Q: A tyrosine on a strand of the target, a glutaredoxin family protein from Chloroflexota, sits amid the loops of a designed nanobody. How are swaps in this binder judged?

Target: MMQVTLYSKPGCMLCDELKAILTELQAELDELELTINERNIEADAEDFARYRYLIPVLDLEEGGLLYPPHTWATVRNALIAAHRQAS

Starting nanobody: QVQLVESGGGSVQAGGSLRLSCAASGQTDDILTMGWFRQAPGKEREGVAALLIYYGITYYADSVKGRFTVSLDNAKNTVYLQMNSLKPEDTALYYCAASHAAYAPGLTEGYYDYWGQGTQVTVSA

In silico complex, binder last:
Amino acid sequence: MMQVTLYSKPGCMLCDELKAILTELQAELDELELTINERNIEADAEDFARYRYLIPVLDLEEGGLLYPPHTWATVRNALIAAHRQAS
Amino acid sequence: QVQLVESGGGSVQAGGSLRLSCAASGQTDDILTMGWFRQAPGKEREGVAALLIYYGITYYADSVKGRFTVSLDNAKNTVYLQMNSLKPEDTALYYCAASHAAYAPGLTEGYYDYWGQGTQVTVSA
């Protein structure tokens, strides 16, 4: 099981696009058993201070952070690399 | 496709300085992260420095903070590693690496798409 966190906020179009990419990759890379946790940065002062100018940010836990811009290819490669590192 | 060529390696006495260069060619417009890695004899390759090009943010391994500086010359598609106050433990084969993604902190080799062939740095006591 692999967990990632999507830092986002309501009304963020790029965040919605990354979520769609993640949902497609969750189905394609089913061997990862990917769990996508979404966090609204406006609900936490520390998250807001850290990410307000950077969202959408993908937190790969020990794999680090993936900052914009995001594409299907870069997100796919980041998930695979993070999985290999955690193994 | 991107090609990376390192240069600037050599031998220096402890306390000295060297500047490594990494010239990037090919489809470089989509490169978002450049990194420097090193491999000492008998050890695994480790991240040394990284530059997130779009954001201008730099990261360094603890062992080199304050001594090494990574920088970029966009006009020449060249990234540099300025190495000051060199120690014998800095002796290693130094590699340049590049990624299509903006990884933070960029010190993990598995996230890089392209690699140079390496340039040797030897620091004598």

A: All structures and outcomes here are computed, not measured. That tyrosine is target Tyr67, numbering each chain sequentially rather than by an antibody scheme. Each design is compared with its parent, the best so far.

Q: In CDR3, Thr108 grazes target Gln85, while Tyr111 packs against target Gly63, Ala81 and Ala82 and hydrogen-bonds to Gly63 and Gln85. Does Thr108→Asp/Tyr111→Glu improve complementarity?

A: No, predicted binding worsens, and no reliable pose emerges. Added negative charge may suit this largely nonpolar patch poorly, though neither swap is isolated.

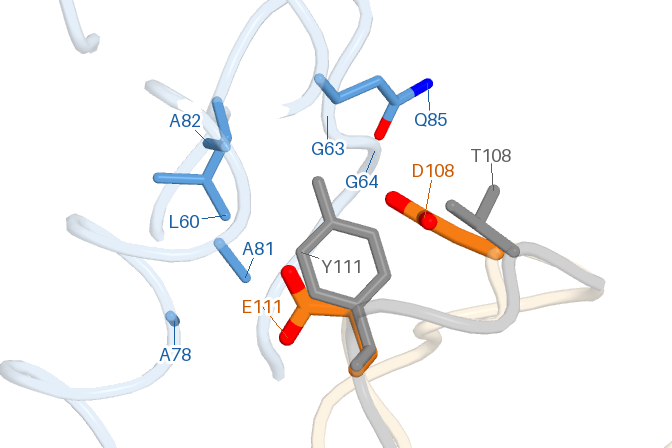
Thr108→Asp/Tyr111→Glu is overlaid on the parent's pose, with old side chains gray, new ones orange, and target residues including Gly63, Ala81 and Gln85 blue. Throughout, dashed lines are the polar contacts of just the one model drawn; the description keeps to bonds found in a majority of the models.

Q: CDR3's Ala104 touches target Tyr67 and shares a backbone hydrogen bond with target Leu65. Does Ala104→Pro gain or lose affinity?

A: It loses predicted affinity, and its placement is uncertain. Proline lacks an amide hydrogen and restricts the backbone, probably disrupting that pairing.

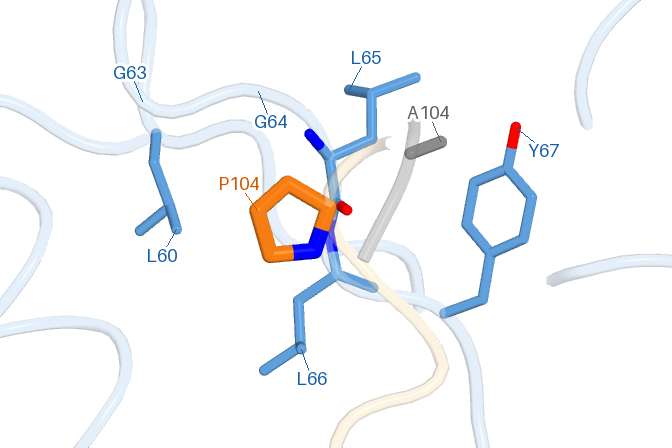
Ala104→Pro is overlaid on the parent's pose near target Leu65 and Tyr67.

Q: CDR2's Tyr59 only brushes target Tyr67. Is Tyr59→Val a downgrade?

A: No, it is modelled as a lateral move, so the parent stays. Valine makes no lasting contact, suggesting the ring contributes little.

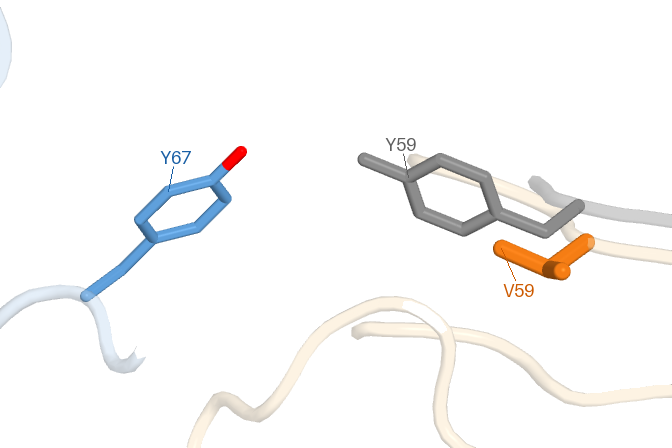
Tyr59→Val appears with target Tyr67.

Q: CDR2's Tyr55 lies against target Leu54, Tyr67 and Pro68, hydrogen-bonding to Pro68's backbone. CDR3's Tyr103 meets target Leu66 and Ala78. Is binding preserved in Tyr55→Leu/Tyr103→Pro?

A: No, predicted binding is reduced, with no dependable pose. Either losing Tyr55's contacts or forcing proline into CDR3 could be responsible.

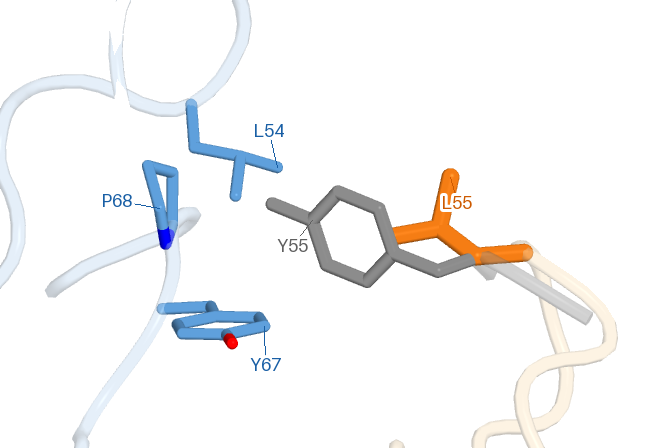
Tyr55→Leu is overlaid on the parent's pose near target Leu54, Tyr67 and Pro68.

Q: CDR3's Ala102 and Ala104 pair with the backbone of target Tyr67 and Leu65 respectively, and both touch Tyr67. Does Ala102→Leu/Ala104→Phe improve the fit?

A: No, computed binding worsens, and the pose is unresolved. Larger side chains may hold the paired backbones apart, though the blame cannot be divided.

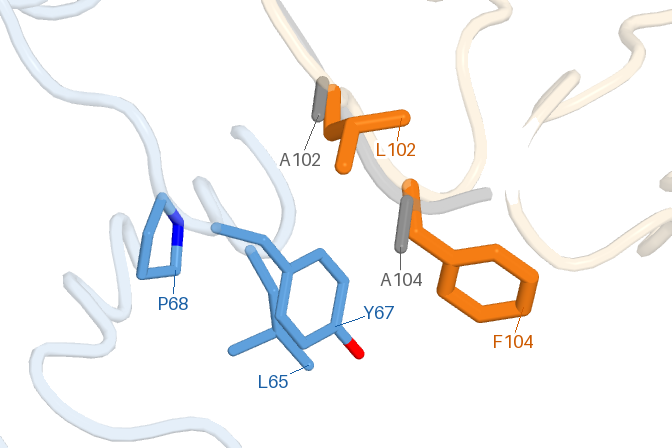
Ala102→Leu/Ala104→Phe appears with target Leu65, Tyr67 and Pro68.

Q: CDR2's Ile57 scarcely reaches target Tyr67. Does Ile57→Phe gain or lose affinity?

A: It gains predicted affinity and becomes the parent. Phe57 rests against Tyr67, plausibly because its ring offers more reach and aromatic surface. Binder Tyr103 also shifts from target Leu66 and Ala78 to Gly63 and Gly64, hydrogen-bonding to Gly63's backbone.

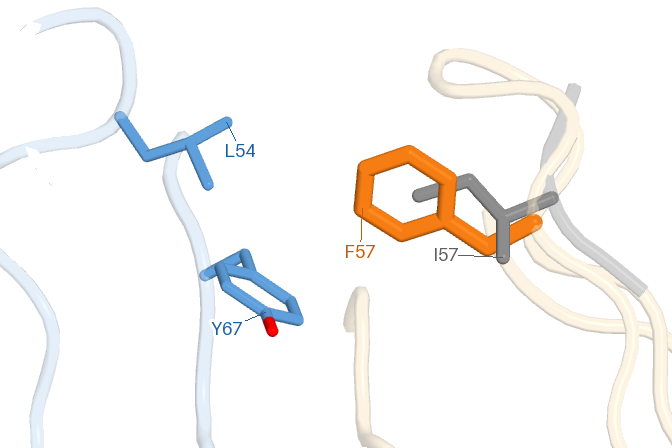
Ile57→Phe appears with target Leu54 and Tyr67.

Q: Binder Tyr111 now contacts target Gly63, Ala78, Ala81 and Ala82, hydrogen-bonding to the backbones of Gly63 and Ala82. Is Tyr111→Leu a step down?

A: No, the prediction is about level, and the parent stays. Leucine keeps the Ala78 and Ala81 contacts without the hydrogen bonds, so nonpolar packing on this helix may be what matters.

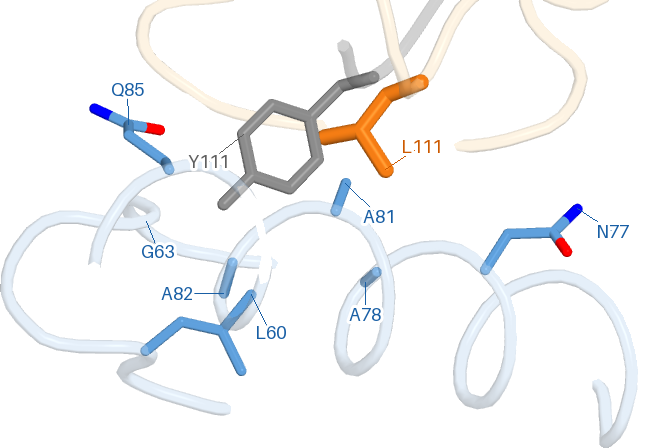
Tyr111→Leu appears with target Gly63, Ala78, Ala81 and Ala82.

Q: CDR2's Leu52 sits against target Tyr67. Is binding preserved in Leu52→Phe?

A: No, predicted binding falls sharply, and no trustworthy pose remains. The space beside Tyr67 may be too tight for a rigid ring.

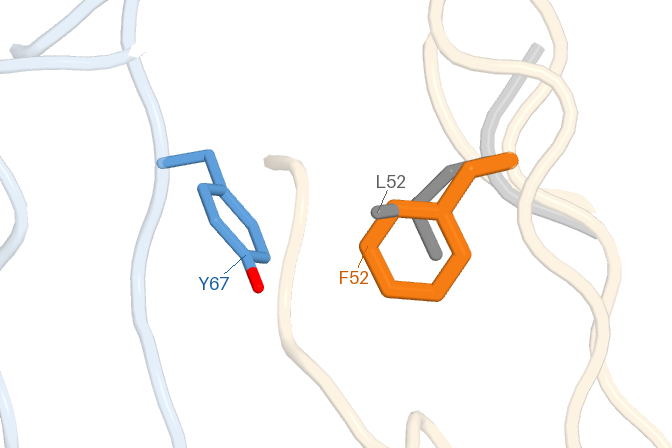
Leu52→Phe appears with target Tyr67.

Q: Binder Ala102 still touches target Tyr67 and pairs with its backbone. Does Ala102→Trp improve complementarity?

A: No, modelled binding is far worse, without a reliable pose. The bulky indole probably cannot fit where the chains approach so closely.

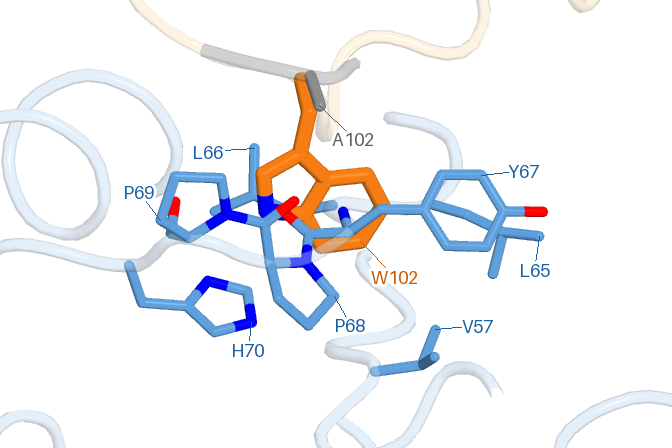
Ala102→Trp is overlaid on the parent's pose near target Tyr67, Pro68 and Pro69.

Q: CDR1's Leu32 leans on target Pro69. Does Leu32→Ile gain or lose affinity?

A: Neither; predicted affinity is about unchanged, and the parent stays. Isoleucine has no steady partner, while binder Tyr103 returns to target Leu66 and Ala78. The Pro69 contact seems dispensable, unless that shift compensates.

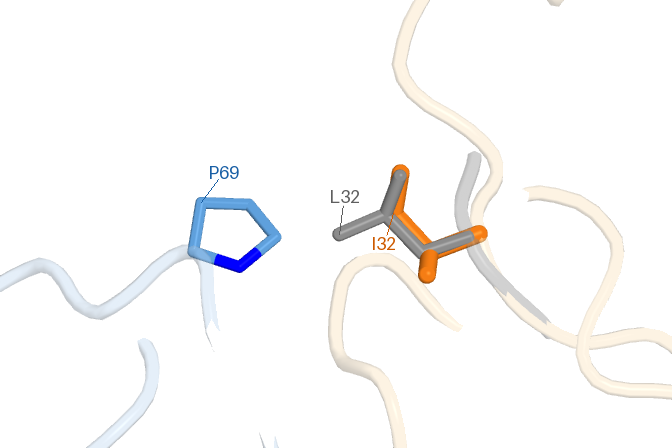
Leu32→Ile appears with target Pro69.

Q: Is Ala102→Met, at the binder alanine paired with target Tyr67, a downgrade?

A: Yes, a large predicted downgrade. Methionine keeps both the backbone bond and the packing, while binder Tyr111 loses its hydrogen bond to target Ala82. These contacts hardly explain the drop, but crowding would fit all the larger residues tried here.

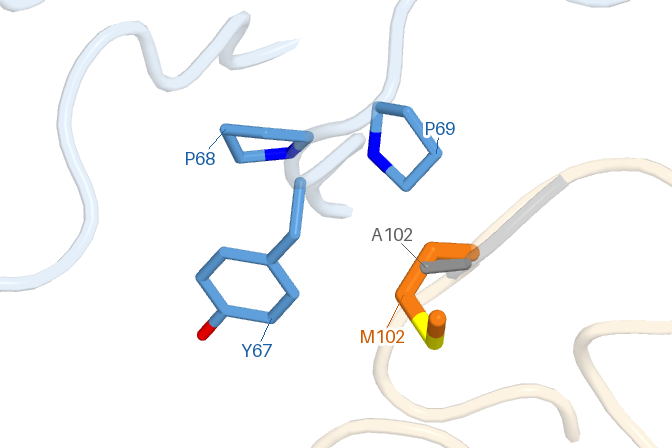
Ala102→Met appears with target Tyr67, Pro68 and Pro69.

Q: Binder Phe57 contacts target Tyr67, and binder Tyr111 spans target Gly63 and the helix alanines. Is binding preserved in Phe57→Met/Tyr111→Lys?

A: No, computed binding is greatly reduced, and the pose is uncertain. Losing the ring at 57, placing charge against the alanines, or both could account for it.

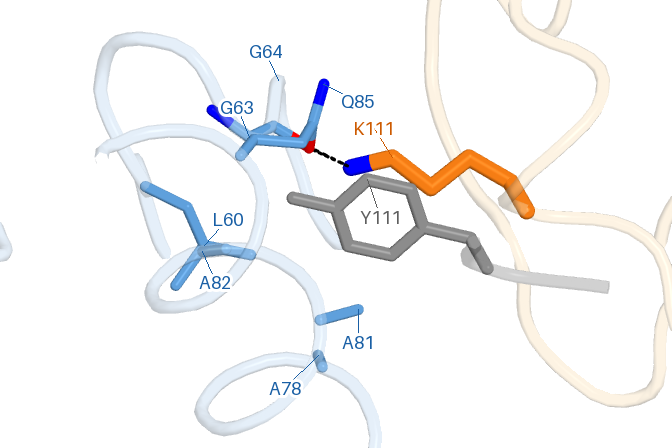
Tyr111→Lys appears with target Gly63, Ala78, Ala81 and Ala82.

Q: Binder Thr108 just skims target Gln85. Does Thr108→Ser improve the fit?

A: No, predicted binding is essentially unchanged, so the parent stays. Serine grazes Gln85 too, suggesting threonine's methyl group does little.

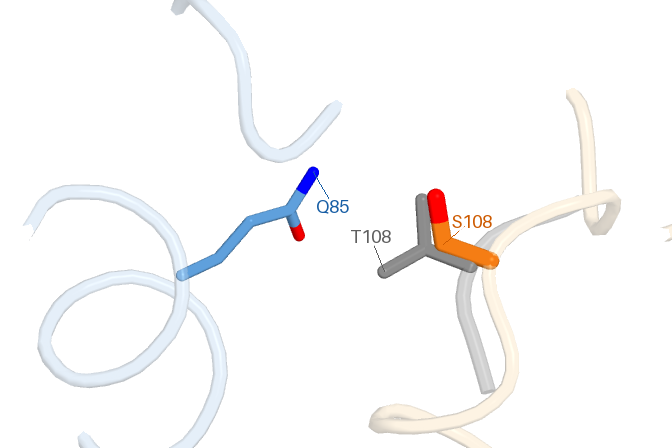
Thr108→Ser appears with target Gln85.

Q: Binder Tyr103 lies on target Gly63 and Gly64, hydrogen-bonding to Gly63's backbone. Does Tyr103→Ile gain or lose affinity?

A: It gains greatly in predicted affinity and becomes the parent. Ile103 packs against target Leu66 instead, and binder Tyr111 loses its bond to target Ala82. A branched hydrophobic residue probably suits Leu66 and may favor an extended backbone between the paired alanines.

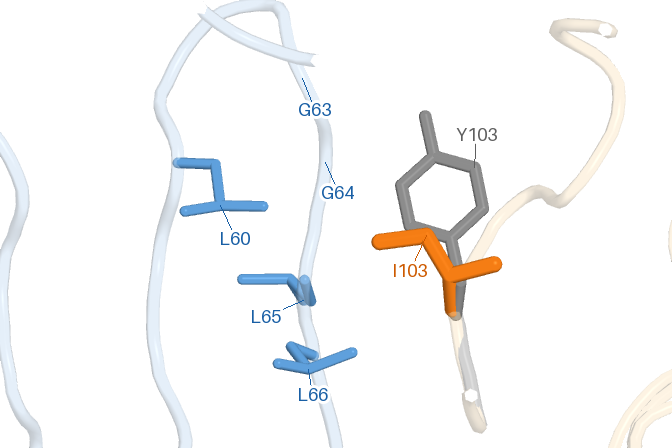
Tyr103→Ile appears with target Gly63, Gly64 and Leu66.

Q: Binder Tyr55 touches target Leu54, Tyr67 and Pro68, hydrogen-bonding to the last, while CDR3's Gly110 brushes target Ala81. Is Tyr55→Ile/Gly110→Thr a downgrade?

A: Yes, it is modelled as one. Ile55 keeps Leu54 and Tyr67 but loses Pro68, Thr110 still only brushes Ala81, and binder Phe57 picks up target Leu54. Losing Pro68 is a plausible cause, but a cost from replacing glycine cannot be excluded.

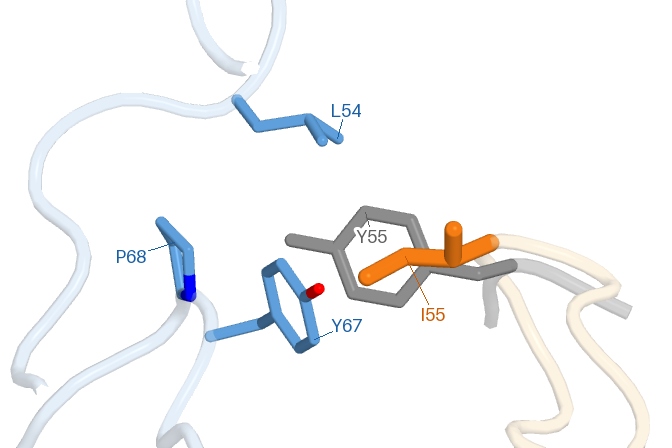
Tyr55→Ile appears with target Leu54, Tyr67 and Pro68.

Q: In CDR3, Thr108 and Asp113 make only glancing contact with target Gln85 and Asn77 respectively. Is binding preserved in Thr108→Gly/Asp113→Tyr?

A: Predicted binding is preserved and improved, so both swaps are kept. Gly108 has no lasting contact, while Tyr113 packs against Asn77 and hydrogen-bonds to it. That added hold on the helix may help, though neither swap is tested alone.

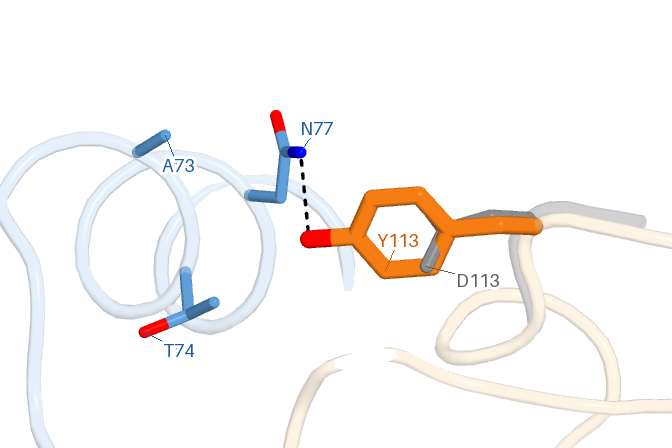
Asp113→Tyr appears with target Ala73, Thr74 and Asn77.

Q: Which design comes out best overall?

A: It is Ile57→Phe/Tyr103→Ile/Thr108→Gly/Asp113→Tyr, predicted to bind far better than the start, with a confidently modelled interface.

Final nanobody: QVQLVESGGGSVQAGGSLRLSCAASGQTDDILTMGWFRQAPGKEREGVAALLIYYGFTYYADSVKGRFTVSLDNAKNTVYLQMNSLKPEDTALYYCAASHAAIAPGLGEGYYYYWGQGTQVTVSA

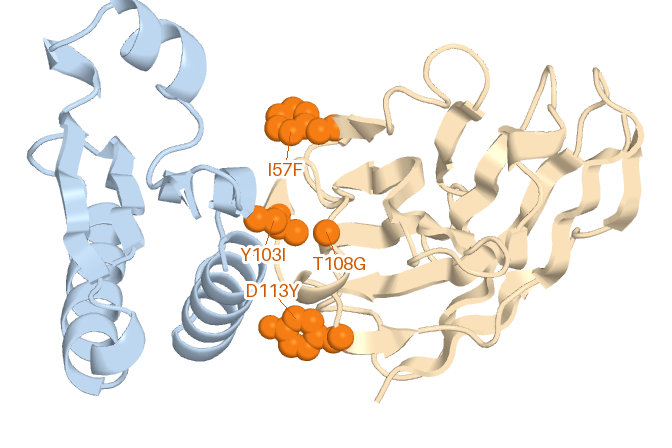
The final complex shows the target pale blue and the binder pale orange, with changed side chains as orange spheres.

Q: What does this target want from a binder?

A: The predictions favor surrounding target Tyr67 with leucine at binder position 52, phenylalanine at 57 and tyrosine at 55, which also hydrogen-bonds to target Pro68. In CDR3 they favor small alanines at 102 and 104, paired with the target's strand, and isoleucine between them against target Leu66. Along the target's helix, they favor tyrosine or leucine at binder position 111, and tyrosine at 113, seen only alongside Gly108. Binder positions 32, 59 and 108 tolerate some change.

They disfavor bulk at binder position 102, phenylalanine at 52 and proline at 104. Charge at 111 and aliphatic replacements at 55 also look worth avoiding, though that evidence comes only from combined swaps.